# Shaping an antibody Fv against a Bacillota acylphosphatase

Target acylphosphatase: MELVSAHVFISGVVQGVYYRGSLQKEALENQVYGWTRNLPDGRVEALLQGSKENVEAVIHWAESGPSRARVDKVEVEWEEPVETYDSFDIIG

Starting Fv: VH: EVQLLESGPELVRLGASVKVSCKASGYTFTDHHMYWVKQSHGKSLEWIGYIYPLFGIASYNQKFKGKATLTVDKSSSTAFMHLNSLTSEDSAVYYCARDLNNGLYGGVLAYWGQGTSVTVSS VL: DIVMTQAAPSVPVTPGESVSISCRSSKSLVVKYDSDVLYWFLQRPGQSPQLLIYRVSNRASGVPDRFSGSGSGTAFTLRISKVEAEDVGVYYCMQNLFGRYTFGGGTKLDVK

Here is the predicted structure of the unmutated complex.
């Protein structure tokens, strides 16, 4: 019932390896909504919103990512939900 | 060389369904989102949704949830948009479009199909 | 939803003159660490839309340098210097903040 938001930054070899598409699939399967995009510095950025358990499950997956990715670091900033999301979209 | 070829004009009855196709060539179909856009006569453009062909994941403008269904056939590099329960408000030109996908600017509708005219008659 | 407003439905212009087309958004289009998510399209009579400008000021491939974009936040401008007859059509702005896409109502460039 309690809604949480996590602002996440993923470092490593995470662009050009289907990371954002795989994250979208994983998020939707866990009823986690928000968005993800590639950053110019090579990282992947995401906002993950849902139940704490579900958001933590997606973050745990994000530590490995898809098979072609090498994930060096996942930075998580927990935030108060300001906006409510009902989809998970790749925005950049 | 990127080409998006849409199916031909449709004249359909009120309450029926229609399926518009968009055949892609000149690129790897599963690497890019496919977008669908509606243009009613004398009106602006409306985004319907997109589909990511690799996983078959679609995302919709809330206005079109329940009206439009987006699918793909990877083997034929073809995207489809199905419209159900047609009304006169569904009469429009429907475009498919592909993003630019240079890694930094996804969601840039750079390549467009020629448009499919759908006319709903009573 | 983010509403995109093009206040002028039509702008008359004489070939060789310059024109500006305005677009406003109901919400700031600023994105952390990147350009604002504002785009411009041209739809010539009987044709599909054509991308002109992406991310405020970047010209798409094949777009002449007489087309330029500027602005930030909630206010954006497309400028066309030395308008040519082939520039006739309807110009649309679009935003895609958070993966939701909305277009302005369009501004017809009426080349006399």
């Amino acid at each position: 019932m309690e809604l949480v938001s996590a602002h996440v930054f993923i470092s490593g070899v995470v662009q050009g390896v289907y990371y954002r598409g795989s994250l979208q699939k994983e998020a939707l399967e866990n009823q986690v909504y928000g968005w993800t995009r590639n950053l110019p510095d090579g990282r992947v950025e995401a906002l993950l919103q849902g139940s704490k358990e579900n958001v933590e499950a997606v973050i745990h997956w994000a530590e490995s990512g898809p098979s072609r990715a090498r994930v060096d670091k996942v930075e998580v900033e927990w935030e108060e939900p300001v906006e409510t999301y009902d989809s998970f979209d790749i925005i950049g | 060389e990127v080409q998006l070829l849409e199916s031909g004009p449709e004249l359909v009855r009120l309450g029926a369904s229609v399926k518009v196709s968009c055949k892609a060539s000149g690129y790897t179909f599963t690497d890019h989102h496919m977008y669908w856009v509606k243009q009613s006569h004398g009106k602006s453009l409306e985004w319907i949704g997109y589909i990511y062909p690799l996983f078959g994941i679609a995302s919709y403008n809330q206005k079109f949830k329940g009206k439009a269904t987006l699918t793909v056939d990877k083997s034929s590099s073809t995207a489809f948009m199905h419209l159900n329960s047609l009304t006169s408000e569904d009469s429009a030109v429907y475009y498919c479009a592909r993003d630019l996908n240079n890694g930094l600017y996804g969601g840039v509708l750079a390549y467009w199909g020629q448009g499919t005219s759908v006319t709903v008659s009573s | 939803d983010i509403v995109m407003t093009q206040a002028a439905p039509s702008v008359p212009v004489t070939p060789g003159e310059s024109v500006s087309i305005s677009c406003r958004s109901s919400k700031s289009l600023v994105v952390k660490y990147d350009s604002d998510v504002l785009y411009w399209f041209l739809q010539r009579p009987g044709q599909s839309p054509q991308l002109l400008i992406y991310r405020v000021s970047n010209r798409a491939s094949g777009v002449p340098d007489r087309f330029s974009g500027s602005g930030s936040g909630t206010a954006f401008t497309l400028r066309i210097s030395k308008v040519e007859a082939e520039d006739v059509g309807v110009y649309y702005c679009m935003q895609n903040l958070f993966g939701r896409y909305t277009f302005g109502g369009g501004t017809k460039l009426d080349v006399k």

The site spans the target's Y18 loop and adjoining helix (G21 to K25), the stretch from W35 to P40, and a tail with acidic E83 and D89 and hydrophobic I90 and I91. Binder residues are marked heavy or light; unmarked residues are the target's. Numbering is sequential along each chain.

Nothing here is measured in a lab: a model predicts the structures and judges each effect from the interface.

## Mutant 1

Problem: How do heavy F55V, heavy L104R and light Y33N affect the starting design?

Solution: They are predicted to be very damaging. Originally, heavy F55 rests against G21 and K25, heavy L104 against P40, and light Y33 against F9. Smaller or more polar side chains plausibly spoil this packing, but the mutant cannot be placed reliably.

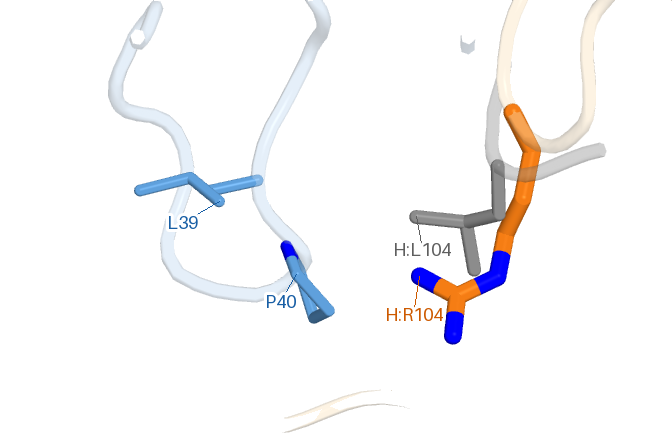
Heavy L104R near L39 and P40, overlaid on the earlier pose, with the old side chain gray, the new orange and target residues blue. The close-ups each come from a single predicted structure, whose polar contacts are dashed; the discussion ignores those that don't recur across predictions.

## Mutant 2

Problem: What follows from heavy D31Y and heavy L54R?

Solution: The mutant is far less likely to bind, by the model, and its pose is uncertain. Heavy D31 hydrogen-bonds to Y18 while heavy L54 lies against it, so the replacements may undo both holds on that tyrosine.

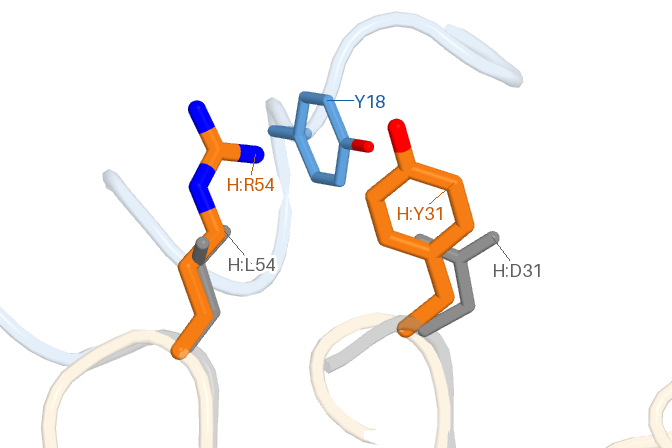
Heavy L54R and D31Y beside target Y18, overlaid on the earlier pose.

## Mutant 3

Problem: How do heavy F55L, light R55H and light G99L fare?

Solution: They underperform badly in silico, leaving no dependable pose. Leucine may fit the helix less well than the flat ring of heavy F55. Light R55 only grazes I91, and light G99 grazes D89 and I91, where added bulk could crowd the tail.

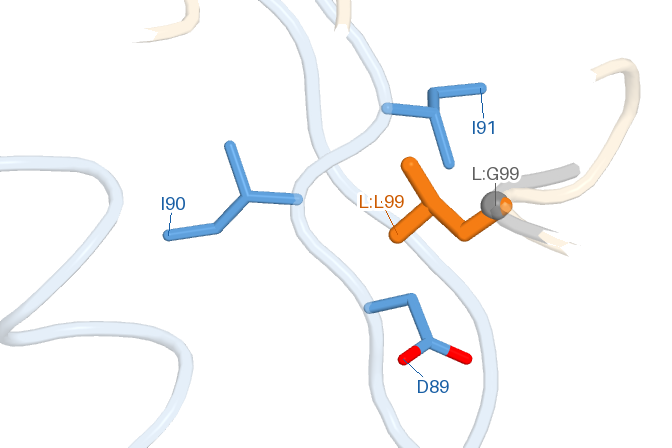
Light G99L near D89, I90 and I91, overlaid on the earlier pose.

## Mutant 4

Problem: What do light G99D and light R100P do?

Solution: The predicted damage is severe, and the placement unresolved. Proline cannot keep the salt bridge from light R100 to D89, and the new aspartate may repel that same acid.

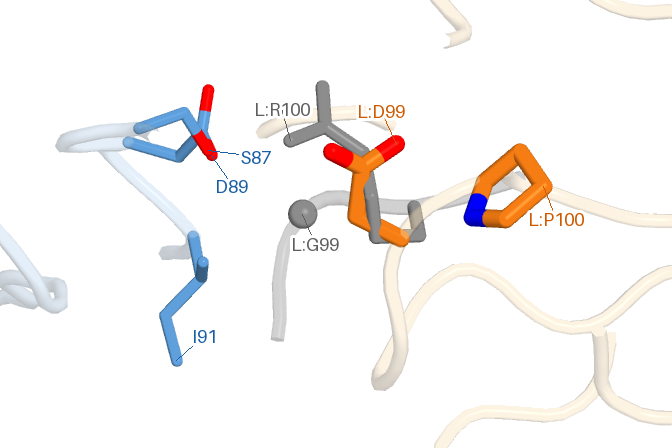
Light G99D and R100P near target S87, D89 and I91, overlaid on the earlier pose.

## Mutant 5

Problem: What happens with heavy H33F and heavy F55Q?

Solution: Binding becomes much less likely, by the model. Heavy H33 originally touches I90, and heavy F55 covers the helix. Polar glutamine may be a poor cover, though there is no trustworthy pose to check.

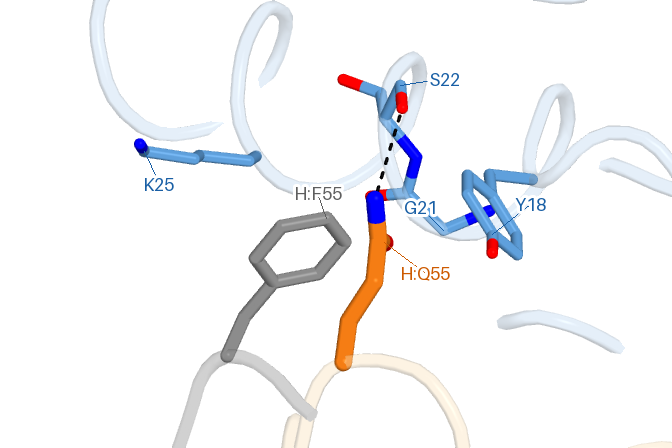
Heavy F55Q with Y18, G21, S22 and K25.

## Mutant 6

Problem: How do heavy L54I and heavy F55V compare with the start?

Solution: They greatly underperform in silico, with no settled pose. Both side chains stay hydrophobic, suggesting that the original contacts with Y18, G21 and K25 also depend on size and shape.

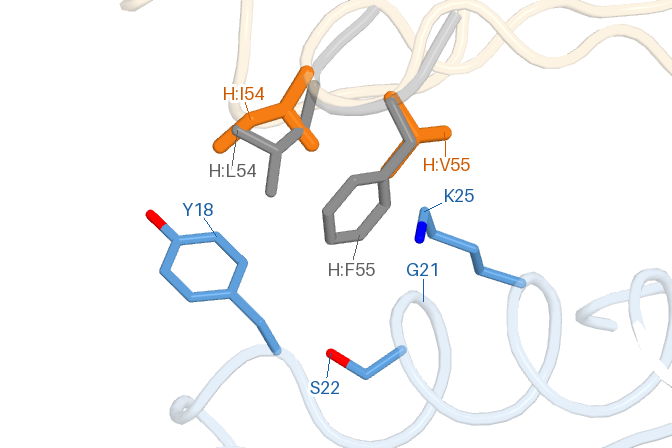
Heavy F55V and L54I near target Y18, G21, S22 and K25, overlaid on the earlier pose.

## Mutant 7

Problem: What comes of heavy G103P and light S35P?

Solution: The pair is predicted to be advantageous, giving a new best design so far. Heavy P103 only brushes R20, N38 and G92, much as glycine brushes N38, and light 35 has no lasting contact either way. The prolines may instead stiffen their loops.

Elsewhere, heavy F55 gains S22, light Y33 gains H7, and heavy I57 loses Q24. Light K32 trades a backbone hydrogen bond to R37 for a salt bridge with E79.

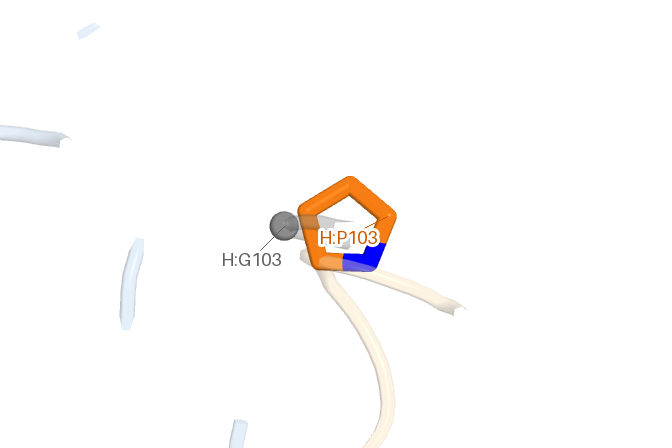
Heavy G103P, with no target residue near enough to draw.

## Mutant 8

Problem: What do heavy L54Y and heavy L104F do to mutant 7?

Solution: The result outperforms it in silico, and both replacements carry forward. Heavy Y54 keeps the Y18 contact, heavy F104 adds L39 to N38 and P40, and heavy I57 regains Q24. Broader aromatic surfaces may help, but neither replacement is tested alone.

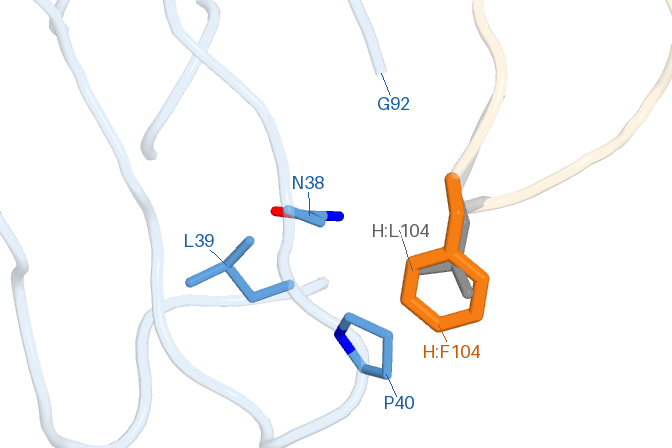
Heavy L104F with N38, L39, P40 and G92.

## Mutant 9

Problem: How do heavy D31P and heavy Y105F fare?

Solution: The mutant is less likely to bind than mutant 8, by the model. Heavy P31 loses the hydrogen bond to Y18, and heavy F105 loses tyrosine's faint contact with I91 and G92. The missing hydrogen bond seems the likelier cost.

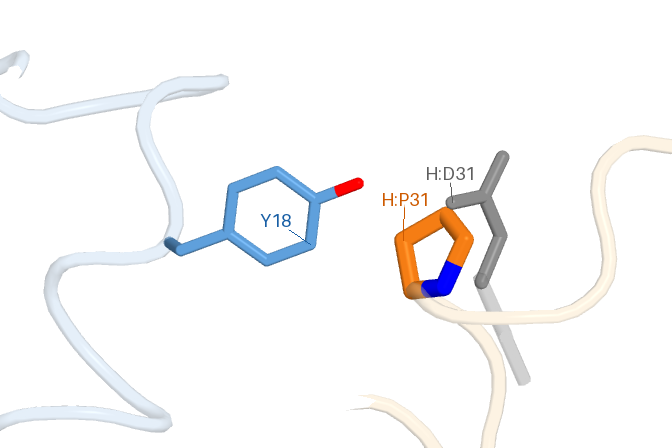
Heavy D31P beside Y18.

## Mutant 10

Problem: What follows from light K27N and light Y33N?

Solution: They are predicted to be highly damaging. Light K27 forms a salt bridge with E83. Light Y33 nestles against H7, W35 and L47, and hydrogen-bonds to E79 and, through backbone, to R37. Neither short, neutral asparagine holds a steady contact. Also lost are heavy Y52's packing on I90, heavy G106's backbone bond with I91, and light K32's bridge to E79.

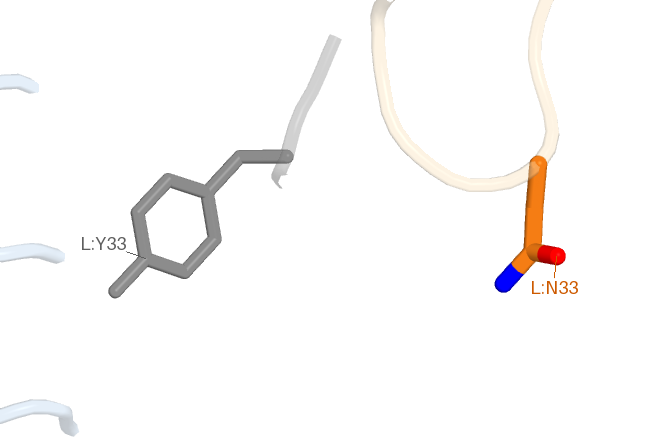
Light Y33N, with the old binder overlaid on the new pose and no target residue near enough to draw.

## Mutant 11

Problem: What happens with heavy S59N and light F98M?

Solution: The mutant underperforms in silico. Heavy 59 shifts its hydrogen bond from D89 to the F88 backbone, and light R100 leaves D89 for D86. Light M98 keeps E83 and Y85 but loses W35, while heavy Y52 loses I90 and heavy I57 loses Q24. Loosening the network around D89 is a plausible cause.

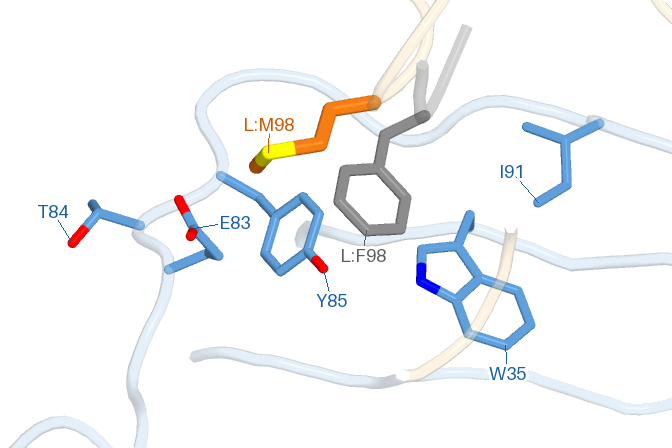
Light F98M with W35, E83, T84, Y85 and I91.

## Mutant 12

Problem: What do heavy Y50E, heavy F104T and light K32S do?

Solution: By the model, binding is far less likely, and no reliable pose emerges. Heavy Y50 hydrogen-bonds to Q24 and D89, so glutamate there may set acid against acid. Threonine offers P40 less hydrophobic surface, and serine cannot form the salt bridge with E79.

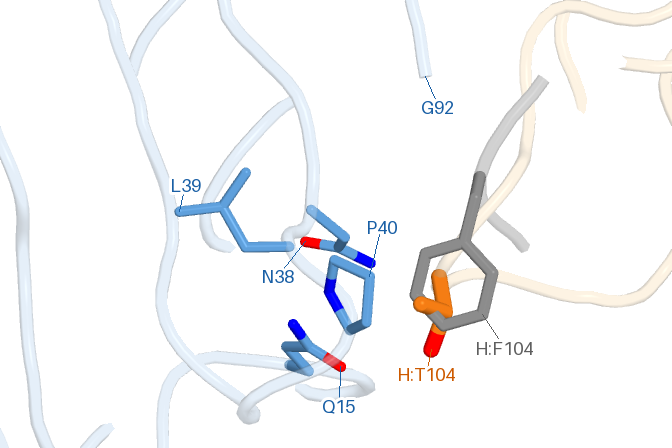
Heavy F104T with Q15, N38, L39, P40 and G92.

## Mutant 13

Problem: How do heavy H33L and heavy G106P affect mutant 8?

Solution: They make it more likely to bind, by the model, and both are kept. Heavy L33 retains the I90 contact with a nonpolar side chain that may suit isoleucine better. Heavy P106 gives up glycine's backbone hydrogen bond with I91 and rests against G92, while heavy F104 loses N38. A stiffer loop could offset these losses.

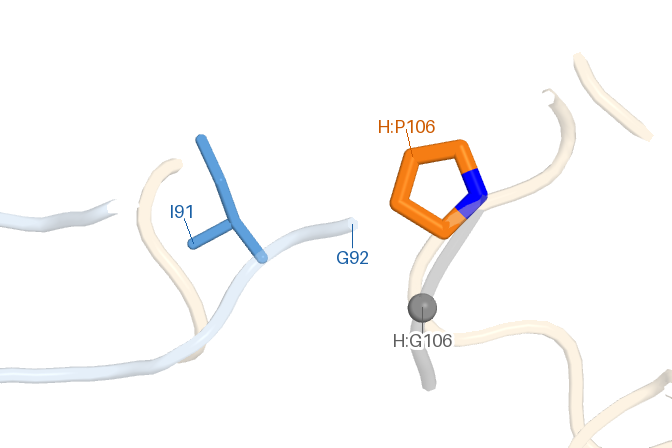
Heavy G106P with I91 and G92.

## Mutant 14

Problem: What comes of heavy Y50L, light F98H and light G99N?

Solution: The mutant underperforms sharply in silico and cannot be positioned with confidence. Leucine lacks the hydroxyl that bonds to Q24 and D89. Histidine may fit less well against W35, E83 and Y85, and asparagine may crowd D89 and I91.

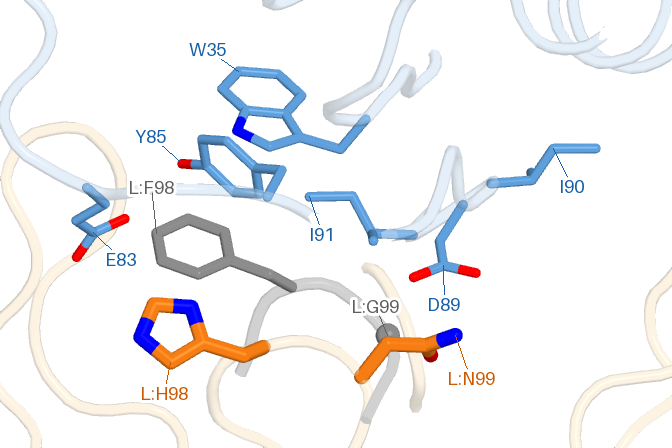
Light F98H and G99N with target W35, E83, Y85, D89, I90 and I91.

## Mutant 15

Problem: How do heavy Y52Q, heavy F104L and light D34I fare?

Solution: Together they are predicted to be advantageous, displacing mutant 13 as the best design so far. Heavy Q52 exchanges packing on Y18, G21 and I90 for a hydrogen bond to the G21 backbone. Heavy L104 reaches N38, L39 and P40, where phenylalanine now holds only P40. Light I34 swaps a salt bridge with R37 for contact with W35 and I91.

Heavy F55 gains K25 but loses Y18, heavy P106 gains I90, and light K32 releases E79. Better hydrophobic burial may outweigh the lost salt bridges.

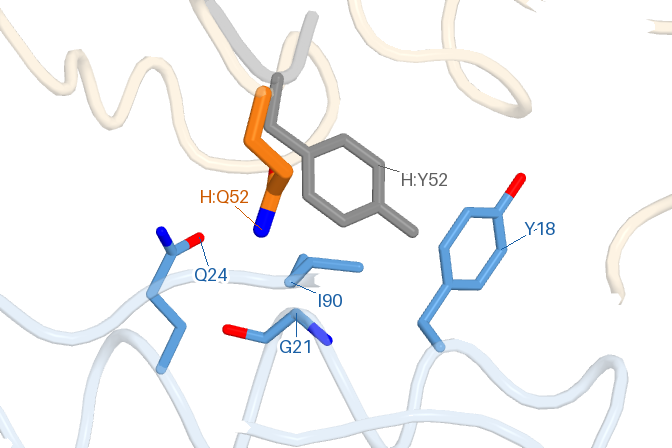
Heavy Y52Q with Y18, G21, Q24 and I90.

## Mutant 16

Problem: What happens with heavy P103L and light F98L?

Solution: They are predicted to be tolerated, with no clear change, and are not kept. Where proline only skims R20 and N38, heavy L103 makes a backbone hydrogen bond to N38, and heavy N102 adds one to R20. Light L98 keeps E83 and Y85 but loses W35. These effects may cancel, or each may matter little.

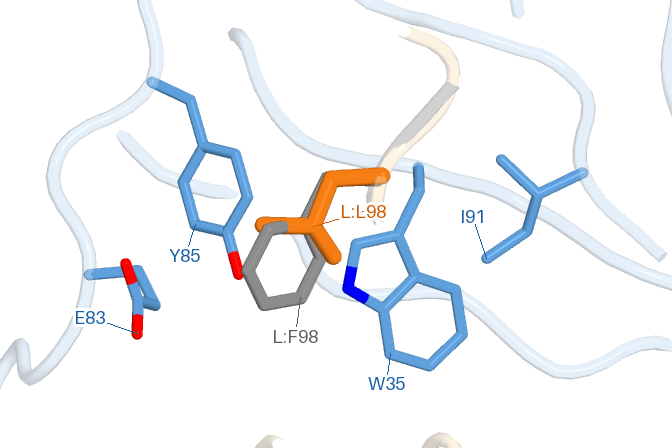
Light F98L with W35, E83, Y85 and I91.

## The resulting design

Mutant 15 is the overall best, far outperforming the start in silico with a confidently predicted interface. It carries heavy H33L, Y52Q, L54Y, G103P and G106P, plus light D34I and S35P.

Final Fv: VH: EVQLLESGPELVRLGASVKVSCKASGYTFTDHLMYWVKQSHGKSLEWIGYIQPYFGIASYNQKFKGKATLTVDKSSSTAFMHLNSLTSEDSAVYYCARDLNNPLYPGVLAYWGQGTSVTVSS VL: DIVMTQAAPSVPVTPGESVSISCRSSKSLVVKYIPDVLYWFLQRPGQSPQLLIYRVSNRASGVPDRFSGSGSGTAFTLRISKVEAEDVGVYYCMQNLFGRYTFGGGTKLDVK

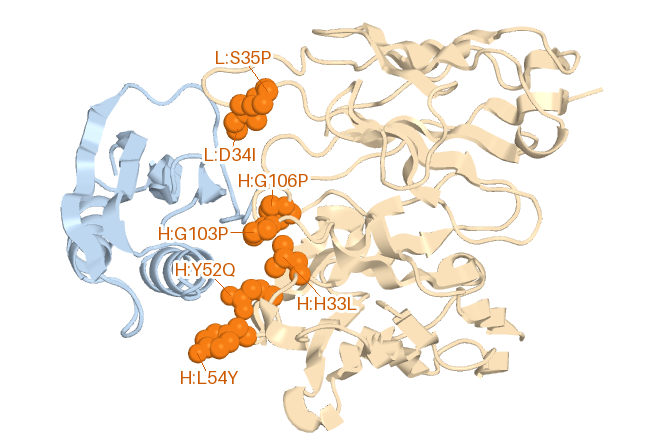
The final complex, with the target pale blue, the binder pale orange and side chains that differ from the start as orange spheres.

## What this target wants

The predictions favor hydrogen-bond donors and positive charge at the tail's acids: heavy Y50, heavy S59 and light R100 around D89, and light K27 at E83. They favor nonpolar heavy L33, heavy P106 and light I34 around I90 and I91, and leucine or phenylalanine at heavy 104 against P40. Aromatic rings suit heavy 55 on the helix, light 33 near H7 and W35, and heavy 54 on Y18, where heavy D31 supplies a hydrogen bond. Light 98 appears to suit phenylalanine or leucine.

The predictions disfavor removing the rings of heavy Y50, heavy F55 or light Y33, placing acids near D89, putting polar residues at heavy 104, and enlarging light G99. Every mutant combines replacements, so each single-position preference remains an inference.